The residue to notice first on this target is a phenylalanine in a loop, with a threonine on one side and a proline on the other. It gives a binder a greasy, aromatic surface to work with, and the rest of the site is more mixed: tyrosines, methionines, a few charges. The target is ribosomal RNA large subunit methyltransferase H, a bacterial enzyme that methylates ribosomal RNA. The binder is a small helical protein of 92 residues.

Everything here is computed, not measured: the structures are models, and each change in binding is a structure prediction model's judgment of the interface.

Target sequence: MLKITILAVGKLKKEYYKKAFDEYLKMIAPYASVKIEELAPEPFYDNSDKEKIKEKESLKIIKYLDKFPQTKVIVLDEGGKEFQSKMFSQFLFKNETEHIIFVIGGTLGFGREIFNYKNAIRISLSQMTFPHEMVRVILVEQIYRTIAINKNKSYHY

Starting binder: GDRDRRRRRRRRVDAALRRLGRANDAFVAALRRRRSDSEEKQRRFRRAEERYMRVRLSSMRFLLDASDEAFEAFLRFVRRISRAFKEYRRRQ

The two are predicted to dock like this:
């Protein structure tokens, strides 16, 4: 069974985002094992050095990823390649994929350290702009859609 | 038979797109009126966001494995939200 880790900085705070996320996880559960890892965000204020905050958060992410050196890593970043359903299908269902980690940064985004990490693949869910908590919901929507398409494709082919 | 099943599914997808479109329009309108210096506008925005997410969740059950054509219609709604968020960020 495919194992998916969603590694995210921060928690979902609004109940309607939590509810949507949990419902999609239930829909995914028959087809993949999903683990949620939430890292504590670095506190910041109006006068905080935002680049240092991003660096600290990125180093927490890297510390987690270093525990799984052979695992495929996909970083969700506005500057990455735009999402396509075929890309997700390749990531989830290409031969020998046993575990994949999707990384969602904090509200300030990523420090430069993430972009140089071990050929990690950078994907933008779209060139579109969303509230930060909605990004996590969109990710699980796209994972489920990809599973549903792949299951329907196997059934028909 | 299979023809009747396809007709029922098509109707459900079309109804889902209509519900989502209305919620999308309301959410876009609330976002365009959103002001960081108005508690009333922030409350209205949060209520519209909540309603949008509830309708989205119920609608997406029919849209996530629908045809590419139906899913593209959904993406057009999402693009309208994205434009409204970009406009809001520019005002900040």
């Amino acid at each position: 069974m495919l194992k998916i880790t969603i590694l995210a900085v921060g928690k979902l705070k609004k109940e309607y985002y939590k509810k949507a996320f949990d419902e999609y996880l239930k829909m995914i559960a028959p087809y993949a094992s999903v683990k949620i890892e939430e890292l504590a965000p670095e506190p910041f204020y109006d006068n905080s050095d935002k680049e240092k905050i991003k660096e600290k958060e990125s180093l927490k992410i890297i510390k987690y990823l270093d525990k799984f050196p052979q695992t495929k890593v996909i970083v969700l970043d506005e500057g990455g390649k735009e999402f396509q359903s075929k890309m997700f299908s390749q990531f989830l269902f290409k031969n020998e994929t046993e575990h994949i980690i999707f990384v969602i940064g904090g509200t300030l985004g990523f420090g430069r350290e993430i972009f140089n990490y071990k050929n990690a693949i950078r994907i933008s869910l779209s060139q579109m702009t969303f509230p930060h908590e909605m990004v996590r919901v969109i990710l699980v929507e796209q994972i489920y859609r990809t599973i549903a398409i792949n299951k329907n494709k196997s059934y028909h082919y | 038979g299979d023809r009747d099943r396809r007709r029922r599914r098509r109707r459900r997808v079309d109804a889902a797109l209509r519900r989502l479109g209305r919620a999308n329009d309301a959410f876009v309108a609330a976002l365009r009126r959103r002001r960081s210096d108005s508690e009333e506008k922030q409350r209205r925005f949060r209520r519209a966001e909540e309603r949008y997410m509830r309708v989205r969740l119920s609608s997406m059950r029919f849209l996530l494995d629908a045809s590419d054509e139906a899913f593209e219609a959904f993406l057009r709604f999402v693009r309208r939200i994205s434009r409204a968020f970009k406009e809001y960020r520019r005002r900040q």

That phenylalanine is the target's F130. Nearby helices supply Y16, Y17, Y24, M134, E141 and R145, while K14 sits in another loop. The binder meets them with its second and third helices and the loop between. Each mutant below was compared with the baseline, meaning the best design up to that point.

## E49K/K86L

The first mutant carried two substitutions. E49, on the binder's helix 2, formed a salt bridge with the target's K14, hydrogen-bonded to Y16 and Y17, and packed against both tyrosines. K86, on helix 3, lay against T129. Relative to the baseline, E49K/K86L was predicted to make the protein a much poorer binder of the target. The model no longer placed the binder with any confidence, so there were no new contacts to read. A likely factor is charge, since E49K sets a lysine where an acid had faced the target's K14, but K86L changed too and the two can't be separated. The baseline was unchanged.

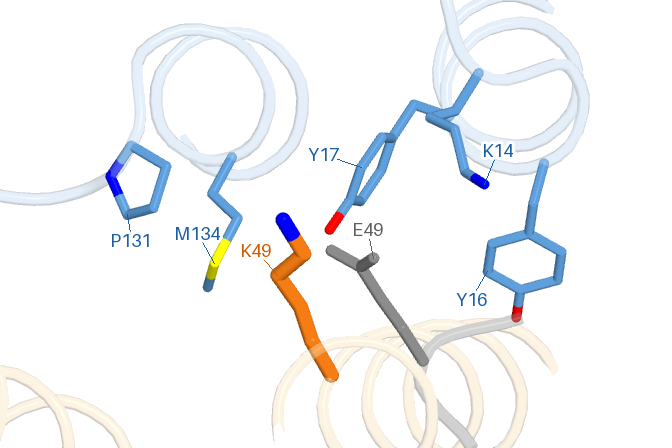
Close-up of E49K, with the old side chain in gray, the new one in orange, and the target's K14, Y16, Y17, P131 and M134 in blue. In every panel, a dashed line is a polar contact in that particular model; the discussion ignores those that don't recur across predictions.

## L57V

L57 sits on helix 2, where it packed against the target's A20, E23 and Y24. The substitution trims it to valine. With L57V adopted, the target was predicted to be held more tightly. V57 still touched the same three residues. Elsewhere, the binder's M60 reached E141, while L64 lost Y24 and its backbone hydrogen bond to R145, and D68 lost its salt bridge with R145. That tally doesn't explain a gain. Perhaps the smaller side chain simply suits this spot better. L57V was carried forward into the baseline.

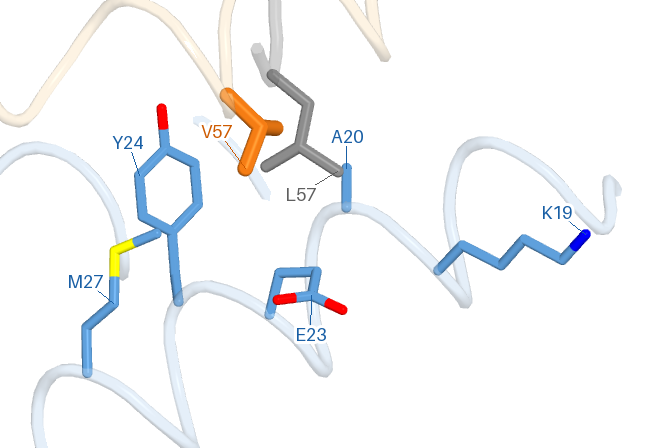
Close-up of L57V beside the target's K19, A20, E23, Y24 and M27.

## E49I/F85R

This mutant changed position 49 again, along with F85 on helix 3, which packed against the target's T129 and P131. E49 still had its salt bridge to K14 and its hydrogen bonds to Y16 and Y17. The E49I/F85R form of the binder was predicted to grip the target far less tightly. I49 kept its packing on the two tyrosines but had no polar contacts, and R85 rested on F130 and P131. The probable cost at position 49 is the lost charge pairing, since isoleucine can't answer a lysine. F85R may have added to the damage. The baseline stayed as it was.

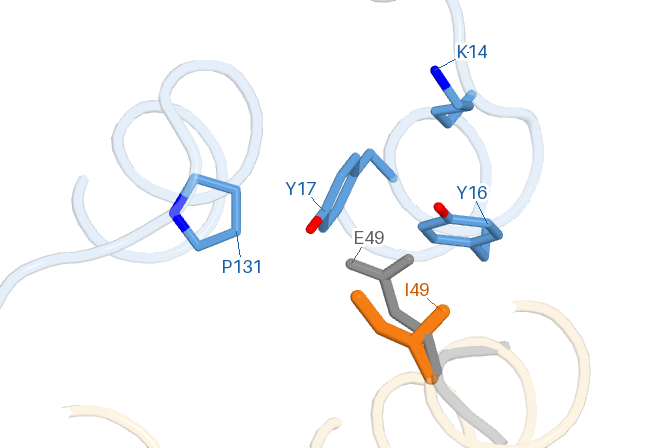
Close-up of E49I with the target's K14, Y16, Y17 and P131.

## R46L

R46, near the start of the helix 2 contact region, only grazed the target's Y16. Here it became leucine, with nothing else changed. Relative to the baseline, R46L was predicted to make a much poorer binder of the target. L46 made only glancing contact with K14 and Y16, but the whole pose shifted. E49 gained packing on M134, R56 packed on E141, and D68 regained its salt bridge with R145. On helix 3, F71 came away from R145, S82 lost its hydrogen bond to the backbone of T129, and F85 lost its packing on T129. Those losses fit a weaker interface, though the contacts don't show why so peripheral a residue should matter so much. R46 stayed.

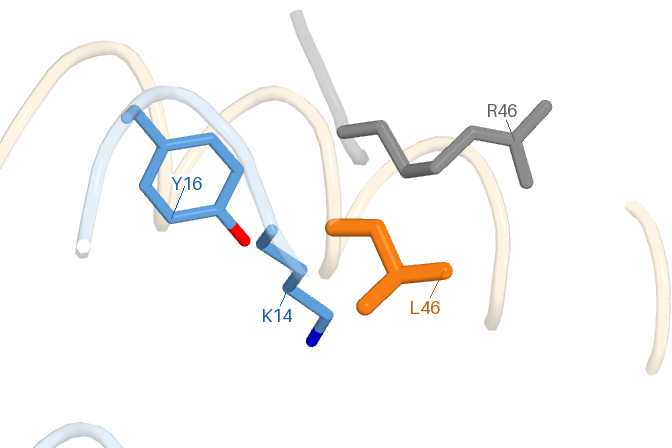
Close-up of R46L near the target's K14 and Y16.

## L64P/V78R

L64 lies in the loop between the helices and, in the current baseline, packed against the target's Y144, R145 and A148. V78, on helix 3, packed against M128 and F130. Both changed in this mutant. With L64P/V78R adopted, the target was predicted to be held more weakly. P64 kept Y144 and A148 and made a backbone hydrogen bond to N152. R78 held on to F130, lost M128 and touched I138. R56 gained packing on E141 and S82 on F130, while K86 left T129. A charged arginine in a largely greasy patch is a plausible culprit, but this mutant alone can't settle it. Neither substitution was kept.

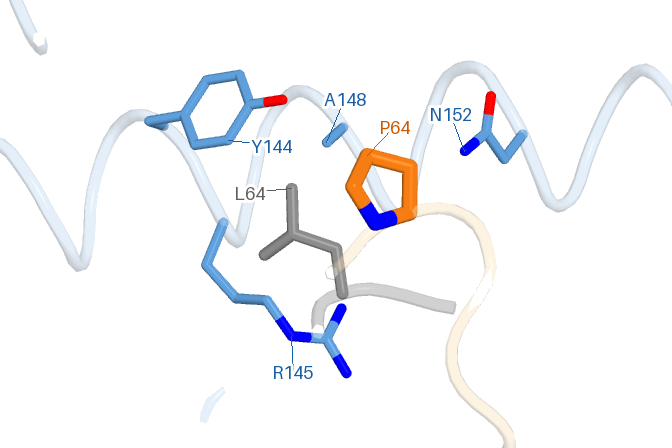
Close-up of L64P with the target's Y144, R145, A148 and N152.

## L64P

The next mutant carried the loop substitution by itself, on the same baseline, with L64 again starting from its contacts with Y144, R145 and A148. The L64P form of the binder was predicted to grip the target about as tightly as before. P64 packed on R145 and A148. M60 also reached R145, R61 touched M27, and S82 touched F130. Proline is still a nonpolar side chain, which may be all this spot asks for. The result also throws light on the previous mutant: with L64P roughly neutral alone, V78R looks like the source of that loss. The baseline kept its leucine.

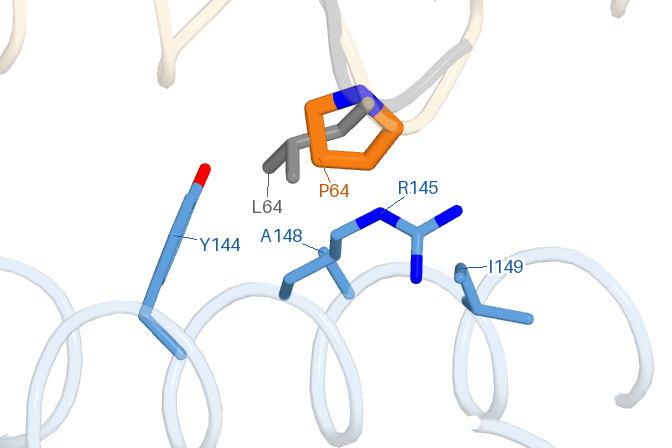
Close-up of L64P with the target's Y144, R145, A148 and I149.

## R46M/R56Y

Two arginines on helix 2 changed here. R46 still only brushed Y16, while R56 formed a salt bridge with the target's E141. Relative to the baseline, R46M/R56Y was predicted to be a much poorer binder of the target. M46 brushed Y16 just as its predecessor had. Y56 hydrogen-bonded to Y24 and packed on Y24 and V137, and L64, F74 and I81 picked up new packing. In exchange, V57 lost E23 and Y24, and M60 lost E141. The missing salt bridge is a reasonable suspect, but R46L had already been costly alone, so R46M may share the blame. Both arginines stayed.

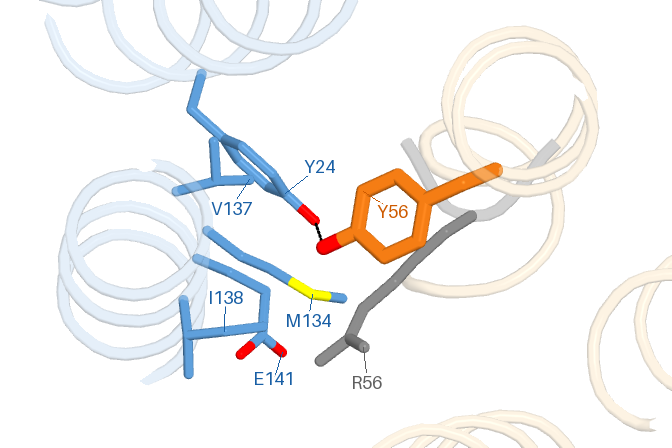
Close-up of R56Y with the target's Y24, M134, V137, I138 and E141.

## E49R/R89K

Position 49 came up once more, its glutamate still paired with the target's K14 and hydrogen-bonded to Y16 and Y17. Alongside it changed R89, on helix 3, which packed on T129 and hydrogen-bonded to the backbone of F130. With E49R/R89K adopted, the target was predicted to be held far more weakly. The model found no placement it trusted, so no new contacts can be described. Like lysine before it, arginine would put a positive charge close to K14, and repulsion is the simplest reading. R89K keeps the positive charge, but its share is unknown. The baseline didn't move.

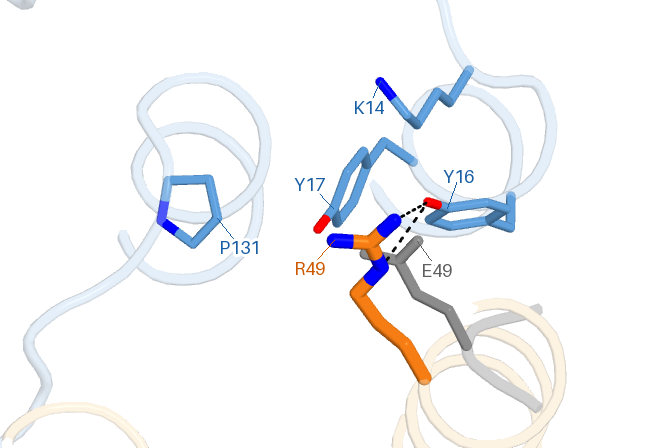
Close-up of E49R with the target's K14, Y16, Y17 and P131.

## Y52E/F85I

Y52, on helix 2, packed against the target's M134, and F85, on helix 3, against T129 and P131. This mutant replaced both aromatic rings, one with an acid and the other with a branched aliphatic. The Y52E/F85I form of the binder was predicted to grip the target far less tightly. Once again the modelled complex lost any dependable pose. Placing a charged glutamate next to a methionine is poor chemistry, and the loss of F85's ring may also have hurt. The pair was tested only together, so neither can be singled out. Both aromatics remained.

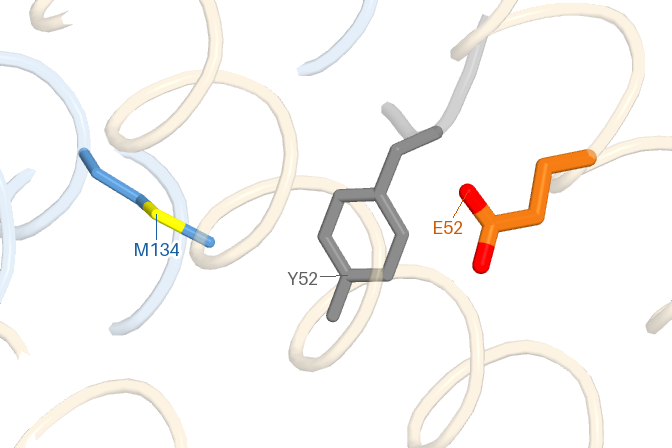
Close-up of Y52E laid onto the earlier design's pose, with the target's M134.

## V57L/R61I

V57, the valine adopted earlier, packed on the target's A20, E23 and Y24. R61, one turn further along helix 2, only skimmed M27 and Y144. This mutant returned position 57 to leucine and made R61 an isoleucine. Relative to the baseline, V57L/R61I was predicted to make a much poorer binder of the target, with no reliable pose. The comparison is useful because leucine was the starting residue, and the starting design did have a readable interface. That points to R61I for much of the loss, perhaps through the missing positive charge, though its light contacts give no clear reason. V57 and R61 were retained.

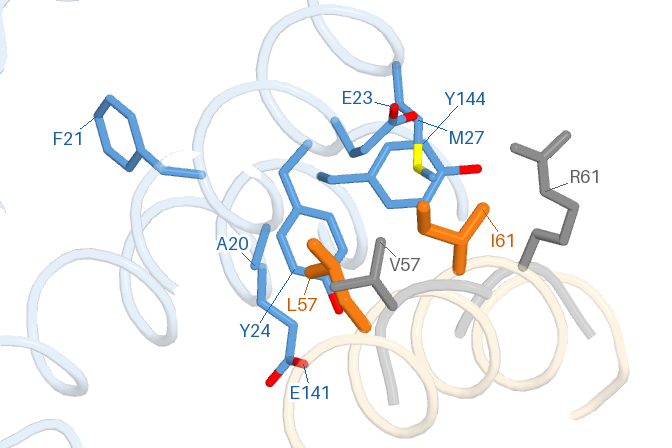
Close-up of V57L and R61I laid onto the earlier design's pose, with the target's A20, F21, E23, Y24, M27, E141 and Y144.

## F71Y

F71, at the start of helix 3's contact region, packed on the target's R145. The substitution to tyrosine keeps the ring and adds a hydroxyl. With F71Y adopted, the target was predicted to be held more tightly. Y71 kept its packing on R145 and gained a hydrogen bond to Q142. As that was the only contact change, the added polar group is the likely reason. F71Y joined L57V in the baseline.

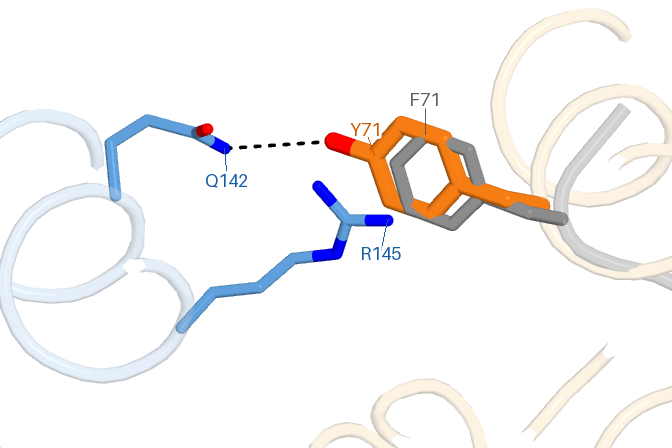
Close-up of F71Y with the target's Q142 and R145.

## M53L/R89Y

M53, on helix 2, packed on the target's Y17 and V137. R89, on helix 3, packed on T129 and hydrogen-bonded to the backbone of F130. Both changed. The M53L/R89Y form of the binder was predicted to grip the target more tightly. L53 packed on Y16, Y17 and M134, giving up V137. Y89 kept T129 but lost the hydrogen bond. Elsewhere, R56 packed on M134, I81 on F130, and L63 formed a backbone hydrogen bond to R145, while Y52 came off M134. Broader nonpolar packing may account for the gain, but the credit belongs to the pair. Both substitutions entered the baseline.

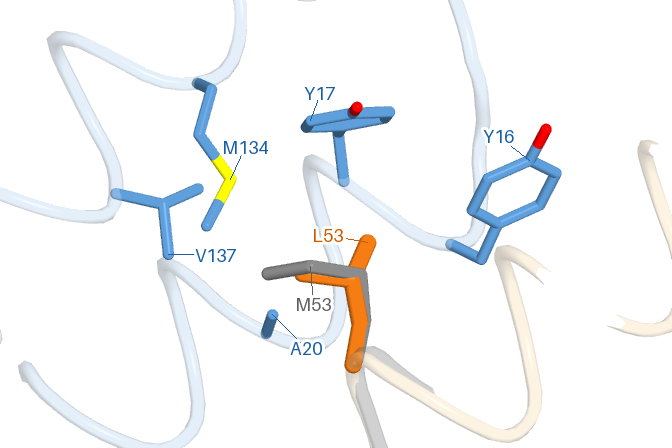
Close-up of M53L with the target's Y16, Y17, A20, M134 and V137.

## L64P, on the newer baseline

The loop leucine, still packed on the target's Y144, R145 and A148, was again replaced by proline, this time in the updated design. Relative to the baseline, L64P was predicted to make an equivalent binder of the target, or very nearly. P64 kept R145 and A148. M60 gained R145 and R61 gained M27, while L63 lost its backbone hydrogen bond to R145. Small gains and losses may have balanced out, much as on the older baseline. L64 stayed.

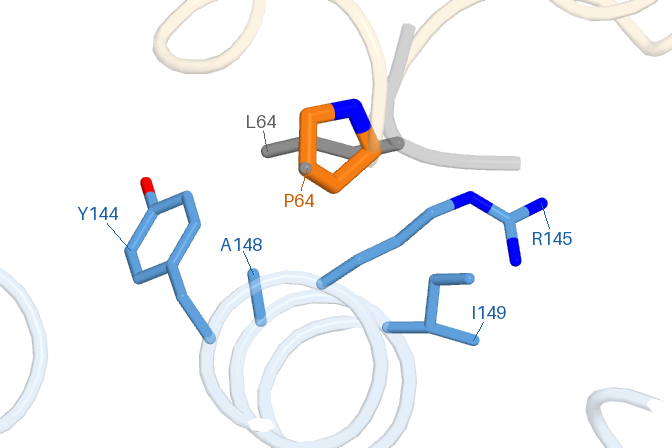
Close-up of L64P in the updated design, with the target's Y144, R145, A148 and I149.

## R79G

R79, on helix 3, packed on the target's M128. Glycine removes the side chain altogether. With R79G adopted, the target was predicted to be held about equally tightly. G79 made only a passing contact with M128. The arginine's packing there seems to have contributed little, perhaps because methionine offers its charge no partner. The baseline kept R79.

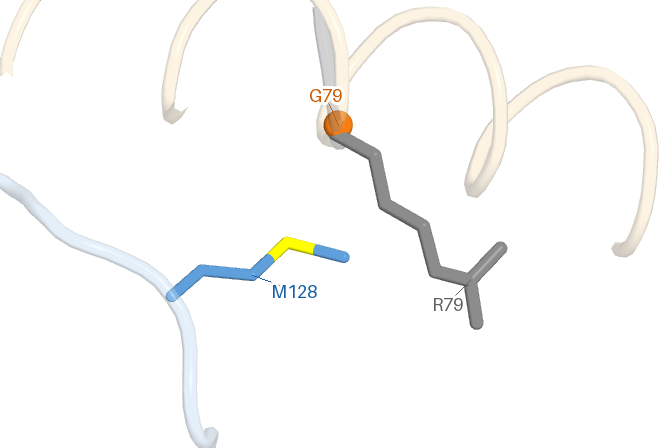
Close-up of R79G with the target's M128.

## A66Y

A66 sits in the loop between the helices and had no lasting contact with the target. Tyrosine is far larger. Even so, the A66Y form of the binder was predicted to grip the target about as tightly as before. Y66 found no steady partner either, which fits a position facing no part of the site. The alanine remained.

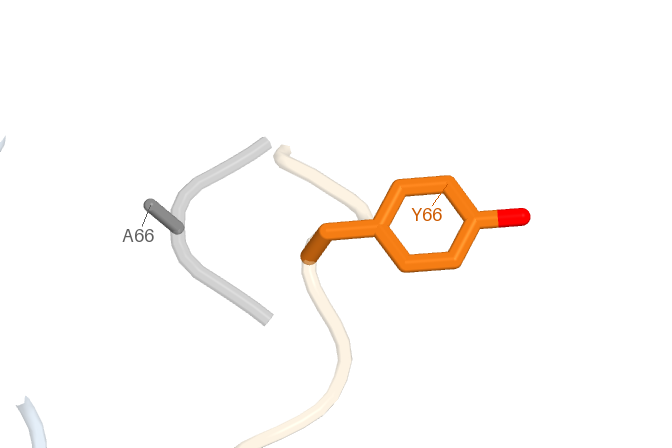
Close-up of A66Y, with the old binder laid onto the new pose and no target residue close enough to be drawn.

## V57Y/F85V

V57 packed on the target's A20, E23 and Y24, and F85 on T129, F130 and P131. In this mutant the small residue became a large aromatic and the large aromatic became small. Relative to the baseline, V57Y/F85V was predicted to make a poorer binder of the target. Both new residues touched the same target residues as the old ones, so the contacts don't explain the drop. Size is the plain suspicion, too much at 57 or too little at 85, but the mutant can't say which. Neither change was kept.

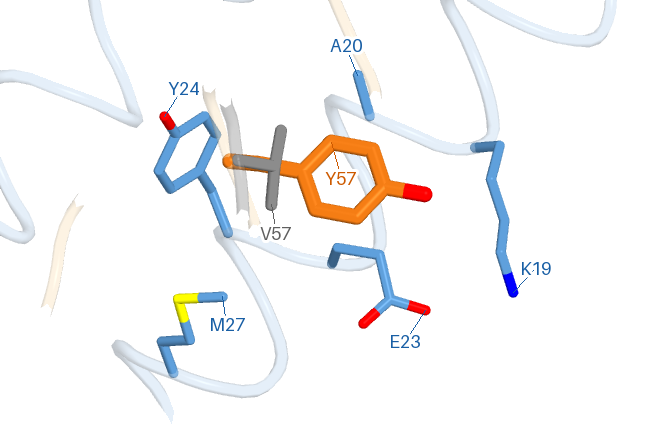
Close-up of V57Y with the target's K19, A20, E23, Y24 and M27.

## R79Q

R79 was still packed on the target's M128 when it was exchanged for glutamine, which is polar but uncharged. With R79Q adopted, the target was predicted to be held about equally tightly. Q79 packed on M128 as well. Together with R79G, this suggests that neither charge nor length matters much here. The arginine stayed.

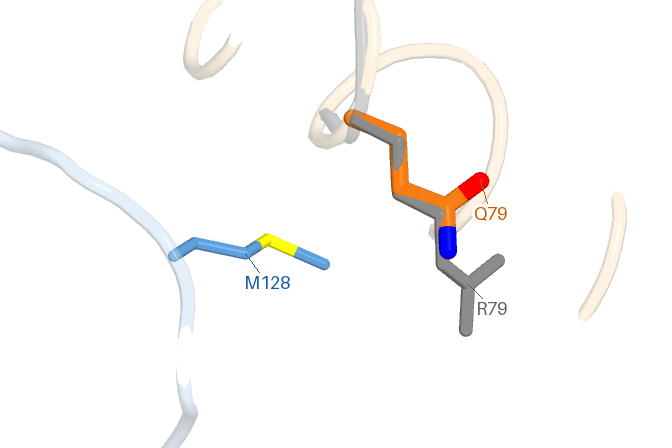
Close-up of R79Q with the target's M128.

## The overall best

The best design was the M53L/R89Y mutant, which also carried L57V and F71Y. It was predicted to bind the target much more tightly than the starting binder did.

Final binder: GDRDRRRRRRRRVDAALRRLGRANDAFVAALRRRRSDSEEKQRRFRRAEERYLRVRVSSMRFLLDASDEAYEAFLRFVRRISRAFKEYYRRQ

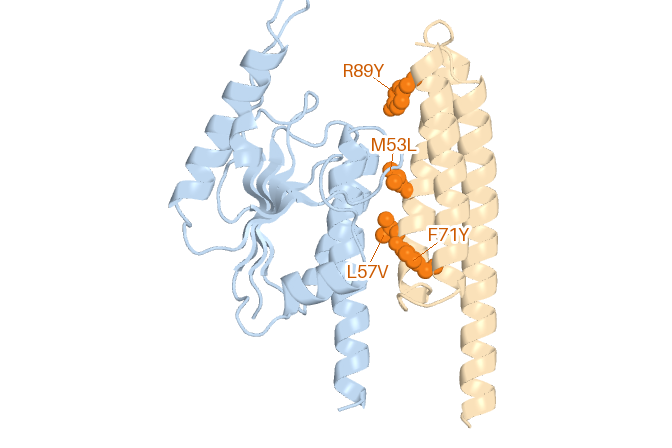
The whole final complex, with the target in pale blue, the binder in pale orange, and the side chains that differ from the start as orange spheres.

## What this target wants from a binder

The predictions favor an acid at binder position 49, facing the target's K14, Y16 and Y17. Lysine, isoleucine and arginine there all came with large predicted losses, though each had a companion substitution. They also favor keeping R46, whose loss was costly alone, and R56, which pairs with E141, though R56 was tested only alongside a change at 46. R61 is probably worth keeping too.

Between those charges, helix 2 appears to want fitted nonpolar side chains: valine at 57, where it beat leucine directly, and leucine at 53, favored only in combination with Y89. On helix 3, a tyrosine at 71 can reach Q142 while packing on R145. Around F130, the predictions favor a nonpolar residue at 78 and probably an aromatic at 85, where every replacement fared worse but always in company.

Positions 64, 66 and 79 look forgiving, at least for the changes tried. The main things to avoid are positive charge at 49, next to K14, and charge pushed into the greasy patch around M128 and F130. One loose end remains: the binder's own R34 sits close to K14, a like-charge pairing that no mutant addressed.